The target is a bacterial MoaD/ThiS family protein.

Target sequence: MPEPQAAPTIAVRLTLFADLRRFESKGSNGPRTFAMSPGATVADLVAEAGVSPTEDVTVGLNGERATLDTALSEGDDVVLFSQMEGG

Starting binder sequence: SSKRIRNILFVAFVGARTPKQMRELLREMGFSKKAADRIAERWLKAKRKGISPSETSKELARLYEKYGGDLDKALRALDDYIRNQ

The two are predicted to dock like this:
Amino acid sequence: MPEPQAAPTIAVRLTLFADLRRFESKGSNGPRTFAMSPGATVADLVAEAGVSPTEDVTVGLNGERATLDTALSEGDDVVLFSQMEGG
Amino acid sequence: SSKRIRNILFVAFVGARTPKQMRELLREMGFSKKAADRIAERWLKAKRKGISPSETSKELARLYEKYGGDLDKALRALDDYIRNQ
């Protein structure tokens, strides 16, 4: 018997490094998988993960440089880091 | 997982500004002290030879995958790559 199909989402993996690890959930210490709406961007993922939108982040998406405006796809791997230092 | 290793190496190679930062970032990403030191050496060597950090990271990731996660083999092959640029 087939199960009802859930609303479409995409699965995206996120890893936070360096100073951004202060936004990790307590008890979580590695890649997290997020269910995002189709069409979600890196900025949406950052917000879902609880990272302040004012952080100056370096974004890696599947081994390439990306930006906060970059759209996400099923199976994407996102790595973020930020260094706290004077401007 | 192959996306993850490529992504981790990319962020480290393009984001680090000093060998010390590189080693620290690699340690945070799960590399041993020995591995972090060895990767940072090649990162710096490639930069001094004018090879872009993103290009070097992609080649190391490719070699790491090619050799089934054998970092020793990957780094020896990376040395050849850097030398021949």

All structures and effects on binding are computed rather than measured, and reflect how a structure prediction model judges the interface.

## Trial 1: position 28

Glu28Val, in binder helix 2, ranks higher than the starting design and becomes the running best. The glutamate's salt bridge to target Arg21 disappears, and valine only grazes target Phe23. The benefit may be indirect, as binder Phe10 and Val11 now reach target Phe81 and Phe17, respectively.

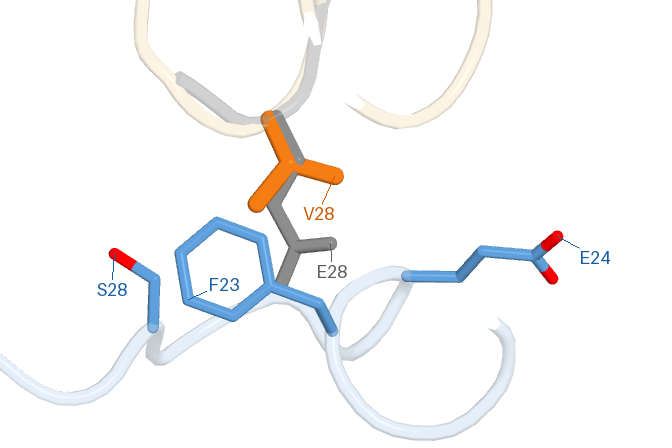
Glu28Val near target Phe23, with the old binder overlaid on the new pose, the old side chain gray, the new one orange and target residues blue. These views use one predicted model apiece and draw its polar contacts as dashes; the discussion ignores those that don't recur across predictions.

## Trial 2: position 54

With Ser54Glu in helix 4, the modelled interface improves, and the replacement is kept. Serine has no lasting partner, whereas the longer, negatively charged glutamate forms a salt bridge with target Arg65 and hydrogen-bonds to its backbone, which probably explains the gain.

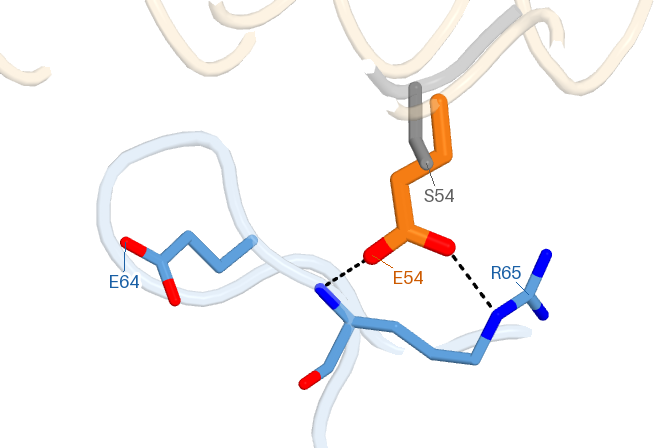
Ser54Glu beside target Glu64 and Arg65.

## Trial 3: positions 14 and 54

Val14Lys with Glu54Ser ranks far lower and is discarded. The model cannot place this binder reliably. Possible causes are the charge introduced where valine meets target Phe81 and the removal of the acid paired with target Arg65.

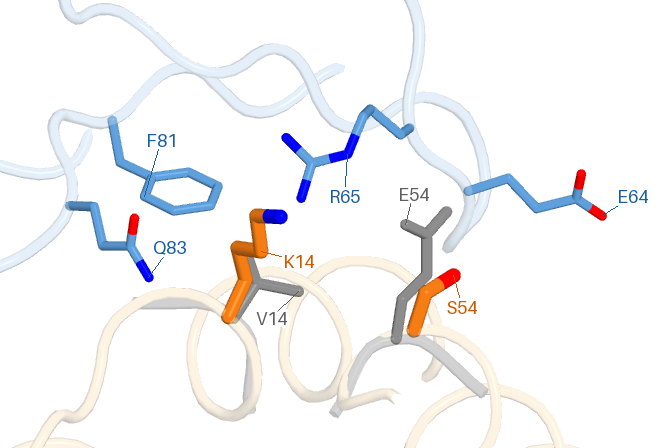
Val14Lys and Glu54Ser overlaid on the earlier pose, near target Arg65 and Phe81.

## Trial 4: positions 3 and 7

Lys3Arg and Asn7His, both in helix 1, together fall far behind in the prediction and are dropped. No dependable binding arrangement emerges. In the running best, binder Asn7 hydrogen-bonds to the target backbone at Asn62, Gly63 and Asp77. A histidine ring may fit that network poorly, although its effect is not isolated.

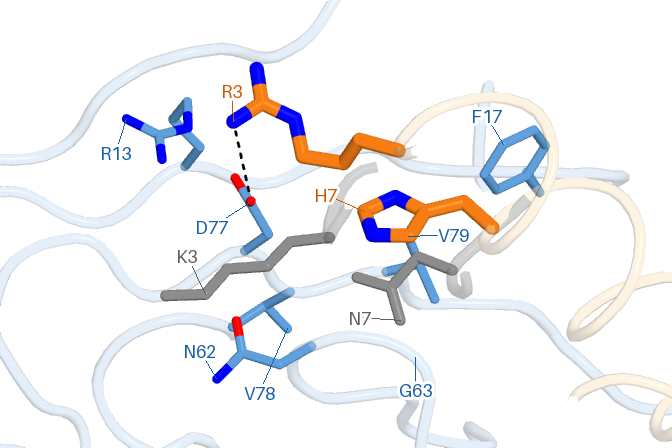
Asn7His and Lys3Arg near target Asn62, Gly63 and Asp77.

## Trial 5: position 6

Arg6Gln makes the design much less likely to bind, by the model, so arginine stays. Arginine rests against target Asn62, while the shorter, neutral glutamine only skims that loop. This small difference does not explain so large a drop.

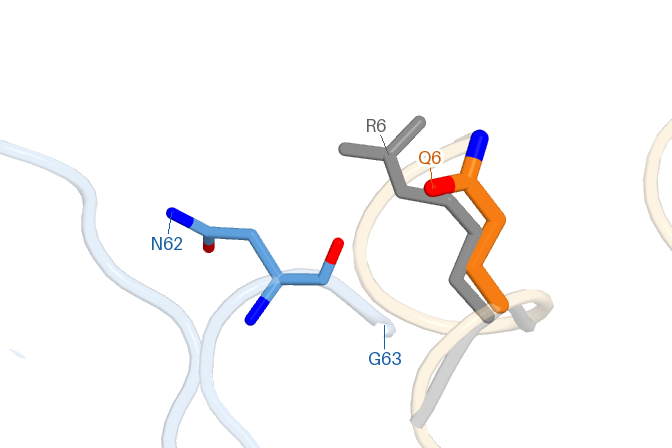
Arg6Gln beside target Asn62 and Gly63.

## Trial 6: position 15

Gly15Tyr, at the end of helix 1, ranks lower and is not kept. Tyrosine gains contact with target Ala18 and Phe81, but binder Val14, Arg17 and Gln21 lose interactions with target Gln83 or Met84. The bulky ring may displace this part of the target's tail.

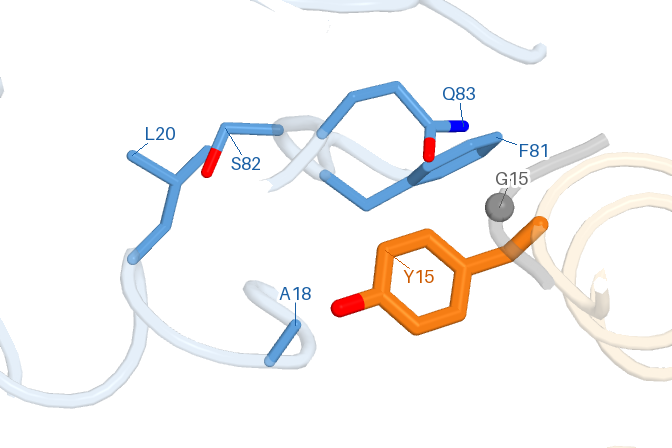
Gly15Tyr among target Ala18, Phe81 and Gln83.

## Trial 7: positions 4, 11, 14 and 54

With Arg4Leu, Val11Ser, Val14Ala and Glu54Lys, the modelled interface deteriorates sharply, and the running best stands. The variant's placement is uncertain. It plausibly suffers from thinner hydrophobic cover over target Phe81 and from a positive charge facing target Arg65.

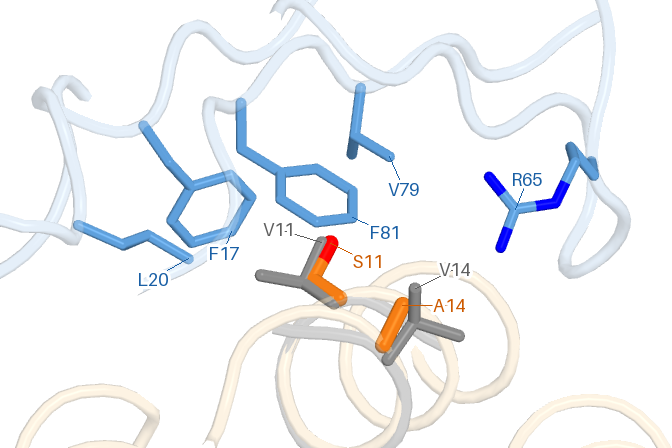
Val11Ser and Val14Ala overlaid on the earlier pose, near target Phe17, Val79 and Phe81.

## Trial 8: positions 4, 6, 54 and 58

Arg4Ala, Arg6Lys, Glu54Leu and Lys58Ile jointly rank far lower and are rejected. The model finds no convincing complex. Alanine cannot reproduce the side-chain hydrogen bond to target Thr15, and the hydrophobic helix 4 replacements may be poor partners for target Glu64 and Arg65.

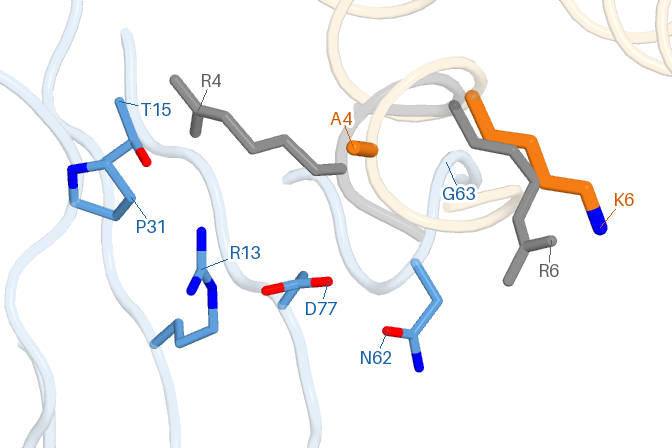
Arg4Ala and Arg6Lys near target Thr15, Pro31 and Asn62.

## Trial 9: positions 4 and 7

Arg4Gln with Asn7His comes out far behind in the prediction and is set aside. The original residues hydrogen-bond to target Thr15 and Asp77, respectively, but the variant cannot be positioned with confidence. Asn7His also appears in trial 4, which casts suspicion on it without proving it responsible.

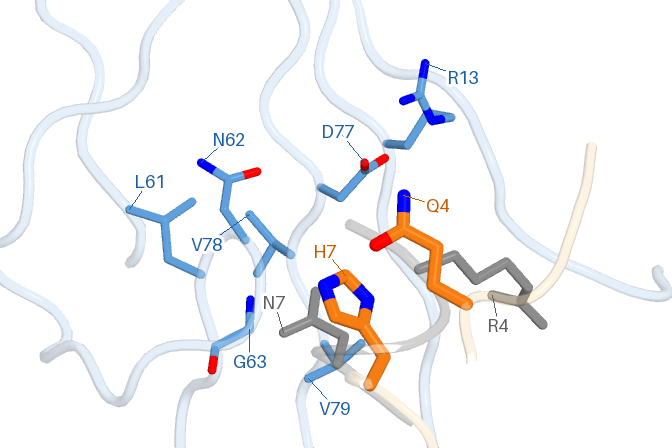
Asn7His and Arg4Gln near target Arg13, Asn62 and Asp77.

## Trial 10: positions 8 and 28

Ile8Leu with Val28Glu is more likely to bind, by the model, and both are carried forward, undoing trial 1. Leucine lies against target Phe17, whereas isoleucine has no consistent contact in the running best. The restored glutamate finds no stable partner here, and binder Lys58 gains a salt bridge to target Glu64. Leucine's branching may suit the aromatic ring, but neither replacement can be credited alone.

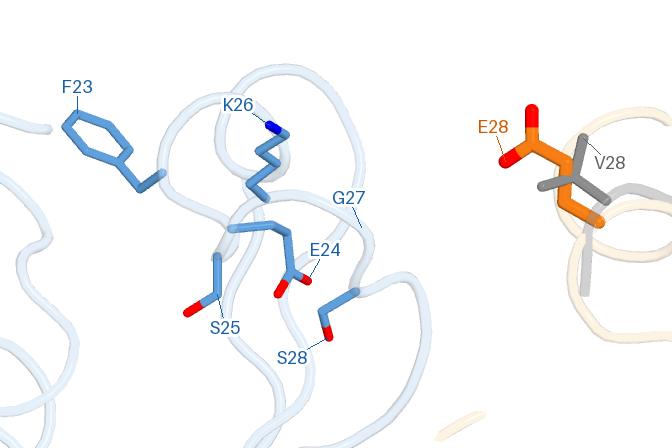
Val28Glu near the target stretch from Phe23 to Ser28.

## Trial 11: positions 9, 41, 56 and 58

The combination of Leu9Phe, Glu41Arg, Thr56Ser and Lys58His ranks higher and becomes the running best. Only position 58 steadily engages the target, exchanging a salt bridge with target Glu64 for hydrogen bonds to that residue and the neighboring Gly63 backbone. Binder Gly15 and Arg17 also gain contacts with the target's tail. Histidine is a plausible contributor, though the other replacements could act through the fold.

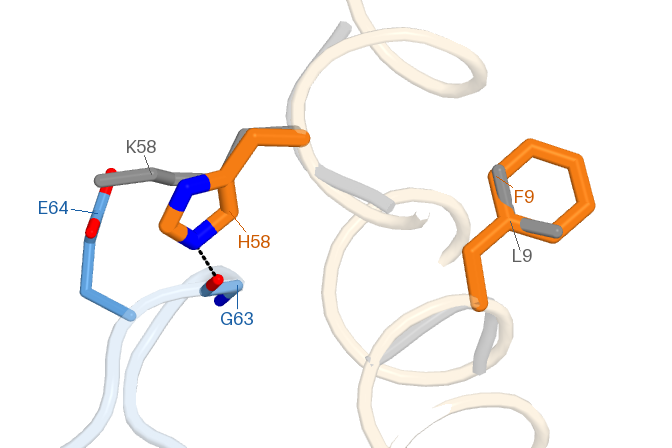
Lys58His and Leu9Phe, with target Gly63 and Glu64.

## Trial 12: positions 15 and 35

Under Gly15Val and Ala35Gly, the modelled interface deteriorates greatly, and neither is kept. Valine meets target Phe81, while binder Phe10 loses that ring and binder Val11 loses target Phe17. As with tyrosine, crowding at position 15 seems likely, although the new glycine could also destabilize helix 3.

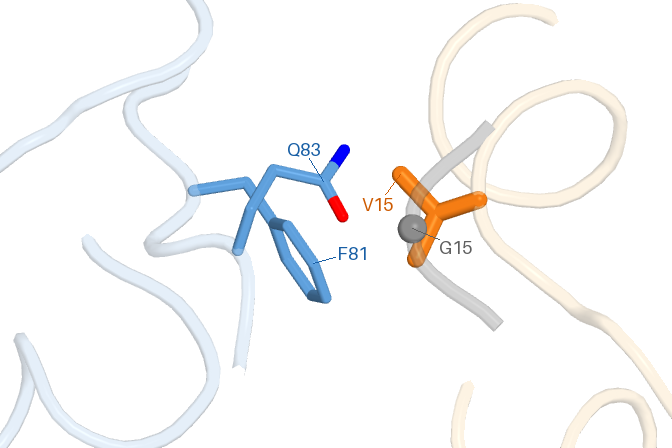
Gly15Val beside target Phe81 and Gln83.

## Trial 13: positions 3, 7, 14 and 54

Lys3Arg, Asn7Gln, Val14Glu and Glu54Ser together rank far lower and are discarded. Arginine preserves the lysine's contacts, but glutamine loses hydrogen bonds to the target's Asn62 backbone and Asp77 side chain. The salt bridge with target Arg65 moves from binder position 54 to 14, apparently without compensating, and puts a charge beside target Phe81.

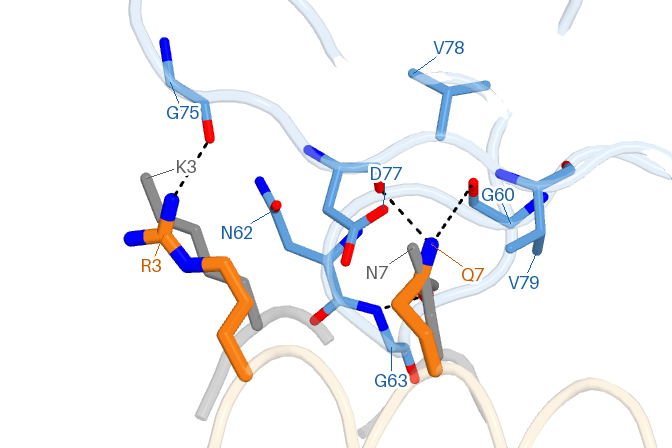
Asn7Gln and Lys3Arg near target Asn62, Gly75 and Asp77.

## Trial 14: position 14

Val14Ala alone is much less likely to bind, by the model, and valine is retained. Alanine no longer reaches target Phe81, and the binder backbone loses hydrogen bonds from position 14 to target Gln83 and from position 15 to target Met84. Valine's bulk probably helps seat this end of the helix.

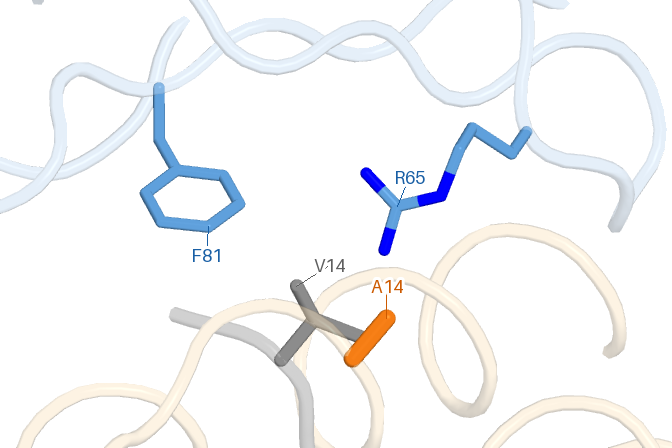
Val14Ala beside target Arg65 and Phe81.

## Trial 15: positions 6 and 58

Arg6Gly with His58Lys comes out about level in the prediction, leaving the running best unchanged. Hydrogen bonds from these positions to target Asn62, Gly63 and Glu64 vanish, though lysine still leans on Glu64. Unless the replacements offset each other, neither original side chain is essential, so losing arginine is unlikely by itself to explain trial 5.

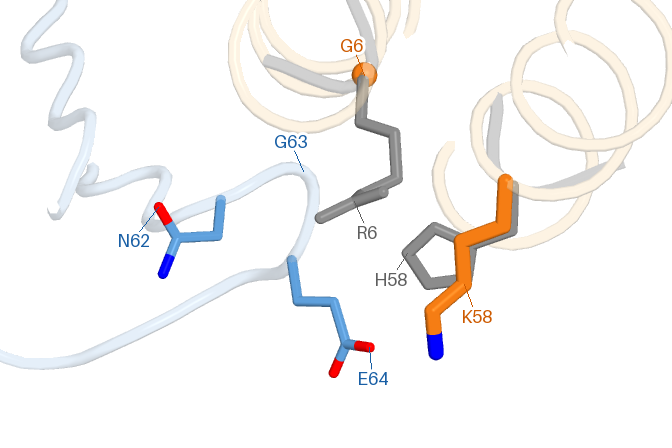
His58Lys and Arg6Gly near target Asn62, Gly63 and Glu64.

## Trial 16: positions 10, 11, 16 and 17

Phe10Leu, Val11Leu, Ala16Met and Arg17Lys rank far lower as a group and are dropped. No reliable complex is predicted. In the running best, binder Phe10 and Val11 meet target Phe81, and binder Arg17 lies along the target's tail. Preserving hydrophobicity and charge there seems insufficient, though the added methionine may also interfere.

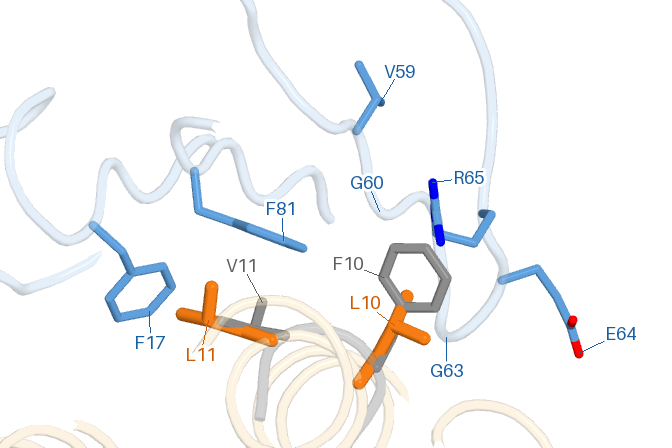
Phe10Leu and Val11Leu near target Phe17, Gly60 and Phe81.

## Trial 17: positions 3, 4, 10 and 14

Lys3Val, Arg4Val, Phe10Met and Val14Leu leave the design far behind in the prediction, and none is adopted. The valines cannot maintain hydrogen bonds to target Gly75 and Thr15. Methionine lacks the phenylalanine's contacts with target Arg65 and Phe81, although leucine touches both. The cost may be spread over several losses.

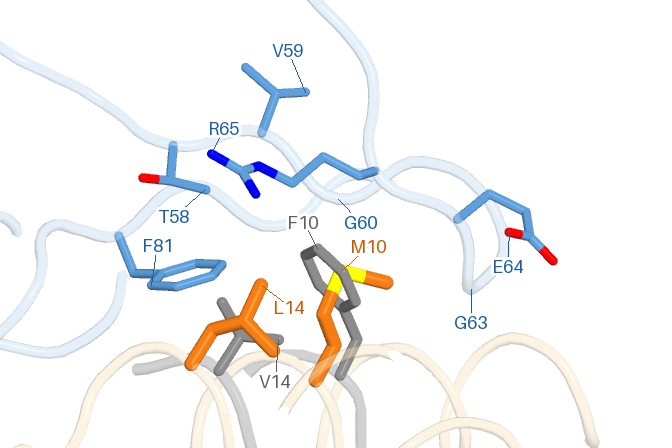
Phe10Met and Val14Leu near target Gly60, Arg65 and Phe81.

## Trial 18: position 10

With Phe10Glu, the modelled interface deteriorates severely, so phenylalanine stays. Glutamate hydrogen-bonds to the backbone of target Arg65 but gives up target Gly60 and Phe81, and binder Val11 and Val14 also lose aromatic contacts. A carboxylate seems ill suited to this patch despite the nearby positive charge.

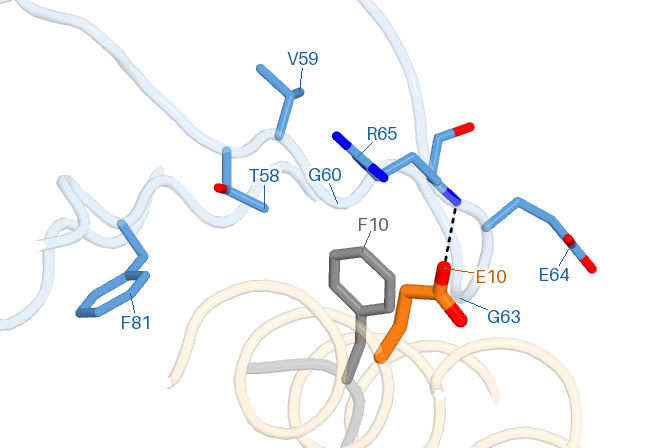
Phe10Glu among target Gly60, Arg65 and Phe81.

## Trial 19: position 10

Phe10Gln ranks far lower and is not kept. Glutamine hydrogen-bonds to the backbone of target Glu64 but loses target Gly60, Arg65 and Phe81. Since a neutral residue also fares poorly, the missing ring probably matters more than charge.

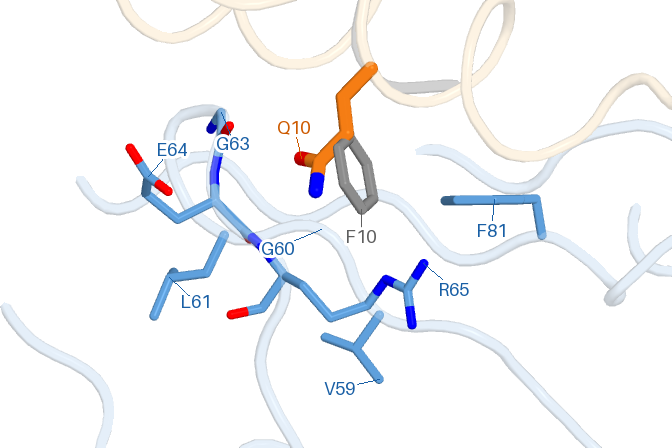
Phe10Gln among target Gly60, Glu64 and Phe81.

## The overall best design

The design from trial 11 is the overall best and ranks far higher than the start. It carries Ile8Leu, Leu9Phe, Glu41Arg, Ser54Glu, Thr56Ser and Lys58His.

Final binder sequence: SSKRIRNLFFVAFVGARTPKQMRELLREMGFSKKAADRIARRWLKAKRKGISPEESSHELARLYEKYGGDLDKALRALDDYIRNQ

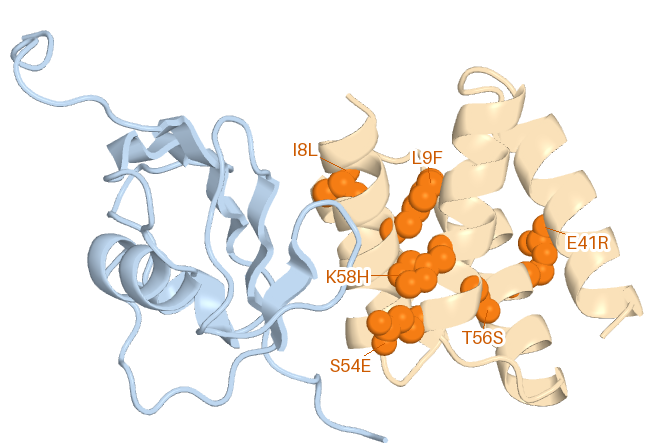
The final complex, with the target pale blue, the binder pale orange and side chains that differ from the start as orange spheres.

The predictions favor an interface carried by binder helix 1. Aromatic Phe10 covers the target's Gly60, Gly63 to Arg65, and Phe81. The binder's compact, hydrophobic Val11 meets target Phe17, Val79 and Phe81, and binder Val14 also contacts that last ring. The short amide of binder Asn7 bonds to the target backbone and Asp77, while binder Gly15 appears to leave room for backbone bonding with the target's tail. Single replacements support positions 10, 14 and 15, whereas the evidence for 7 and 11 comes from combinations.

Around this core, the predictions favor an acid at binder position 54, opposite target Arg65, and accept histidine or lysine at 58, beside target Glu64. In the final model, binder Arg17 follows the tail and binder Glu28 pairs with target Arg21, though that pairing appears dispensable. The changes predicted to weaken binding, and so best avoided, are polar residues at position 10, a smaller side chain at 14, added bulk at 15, glutamine at 6 and, less certainly, larger residues at 7.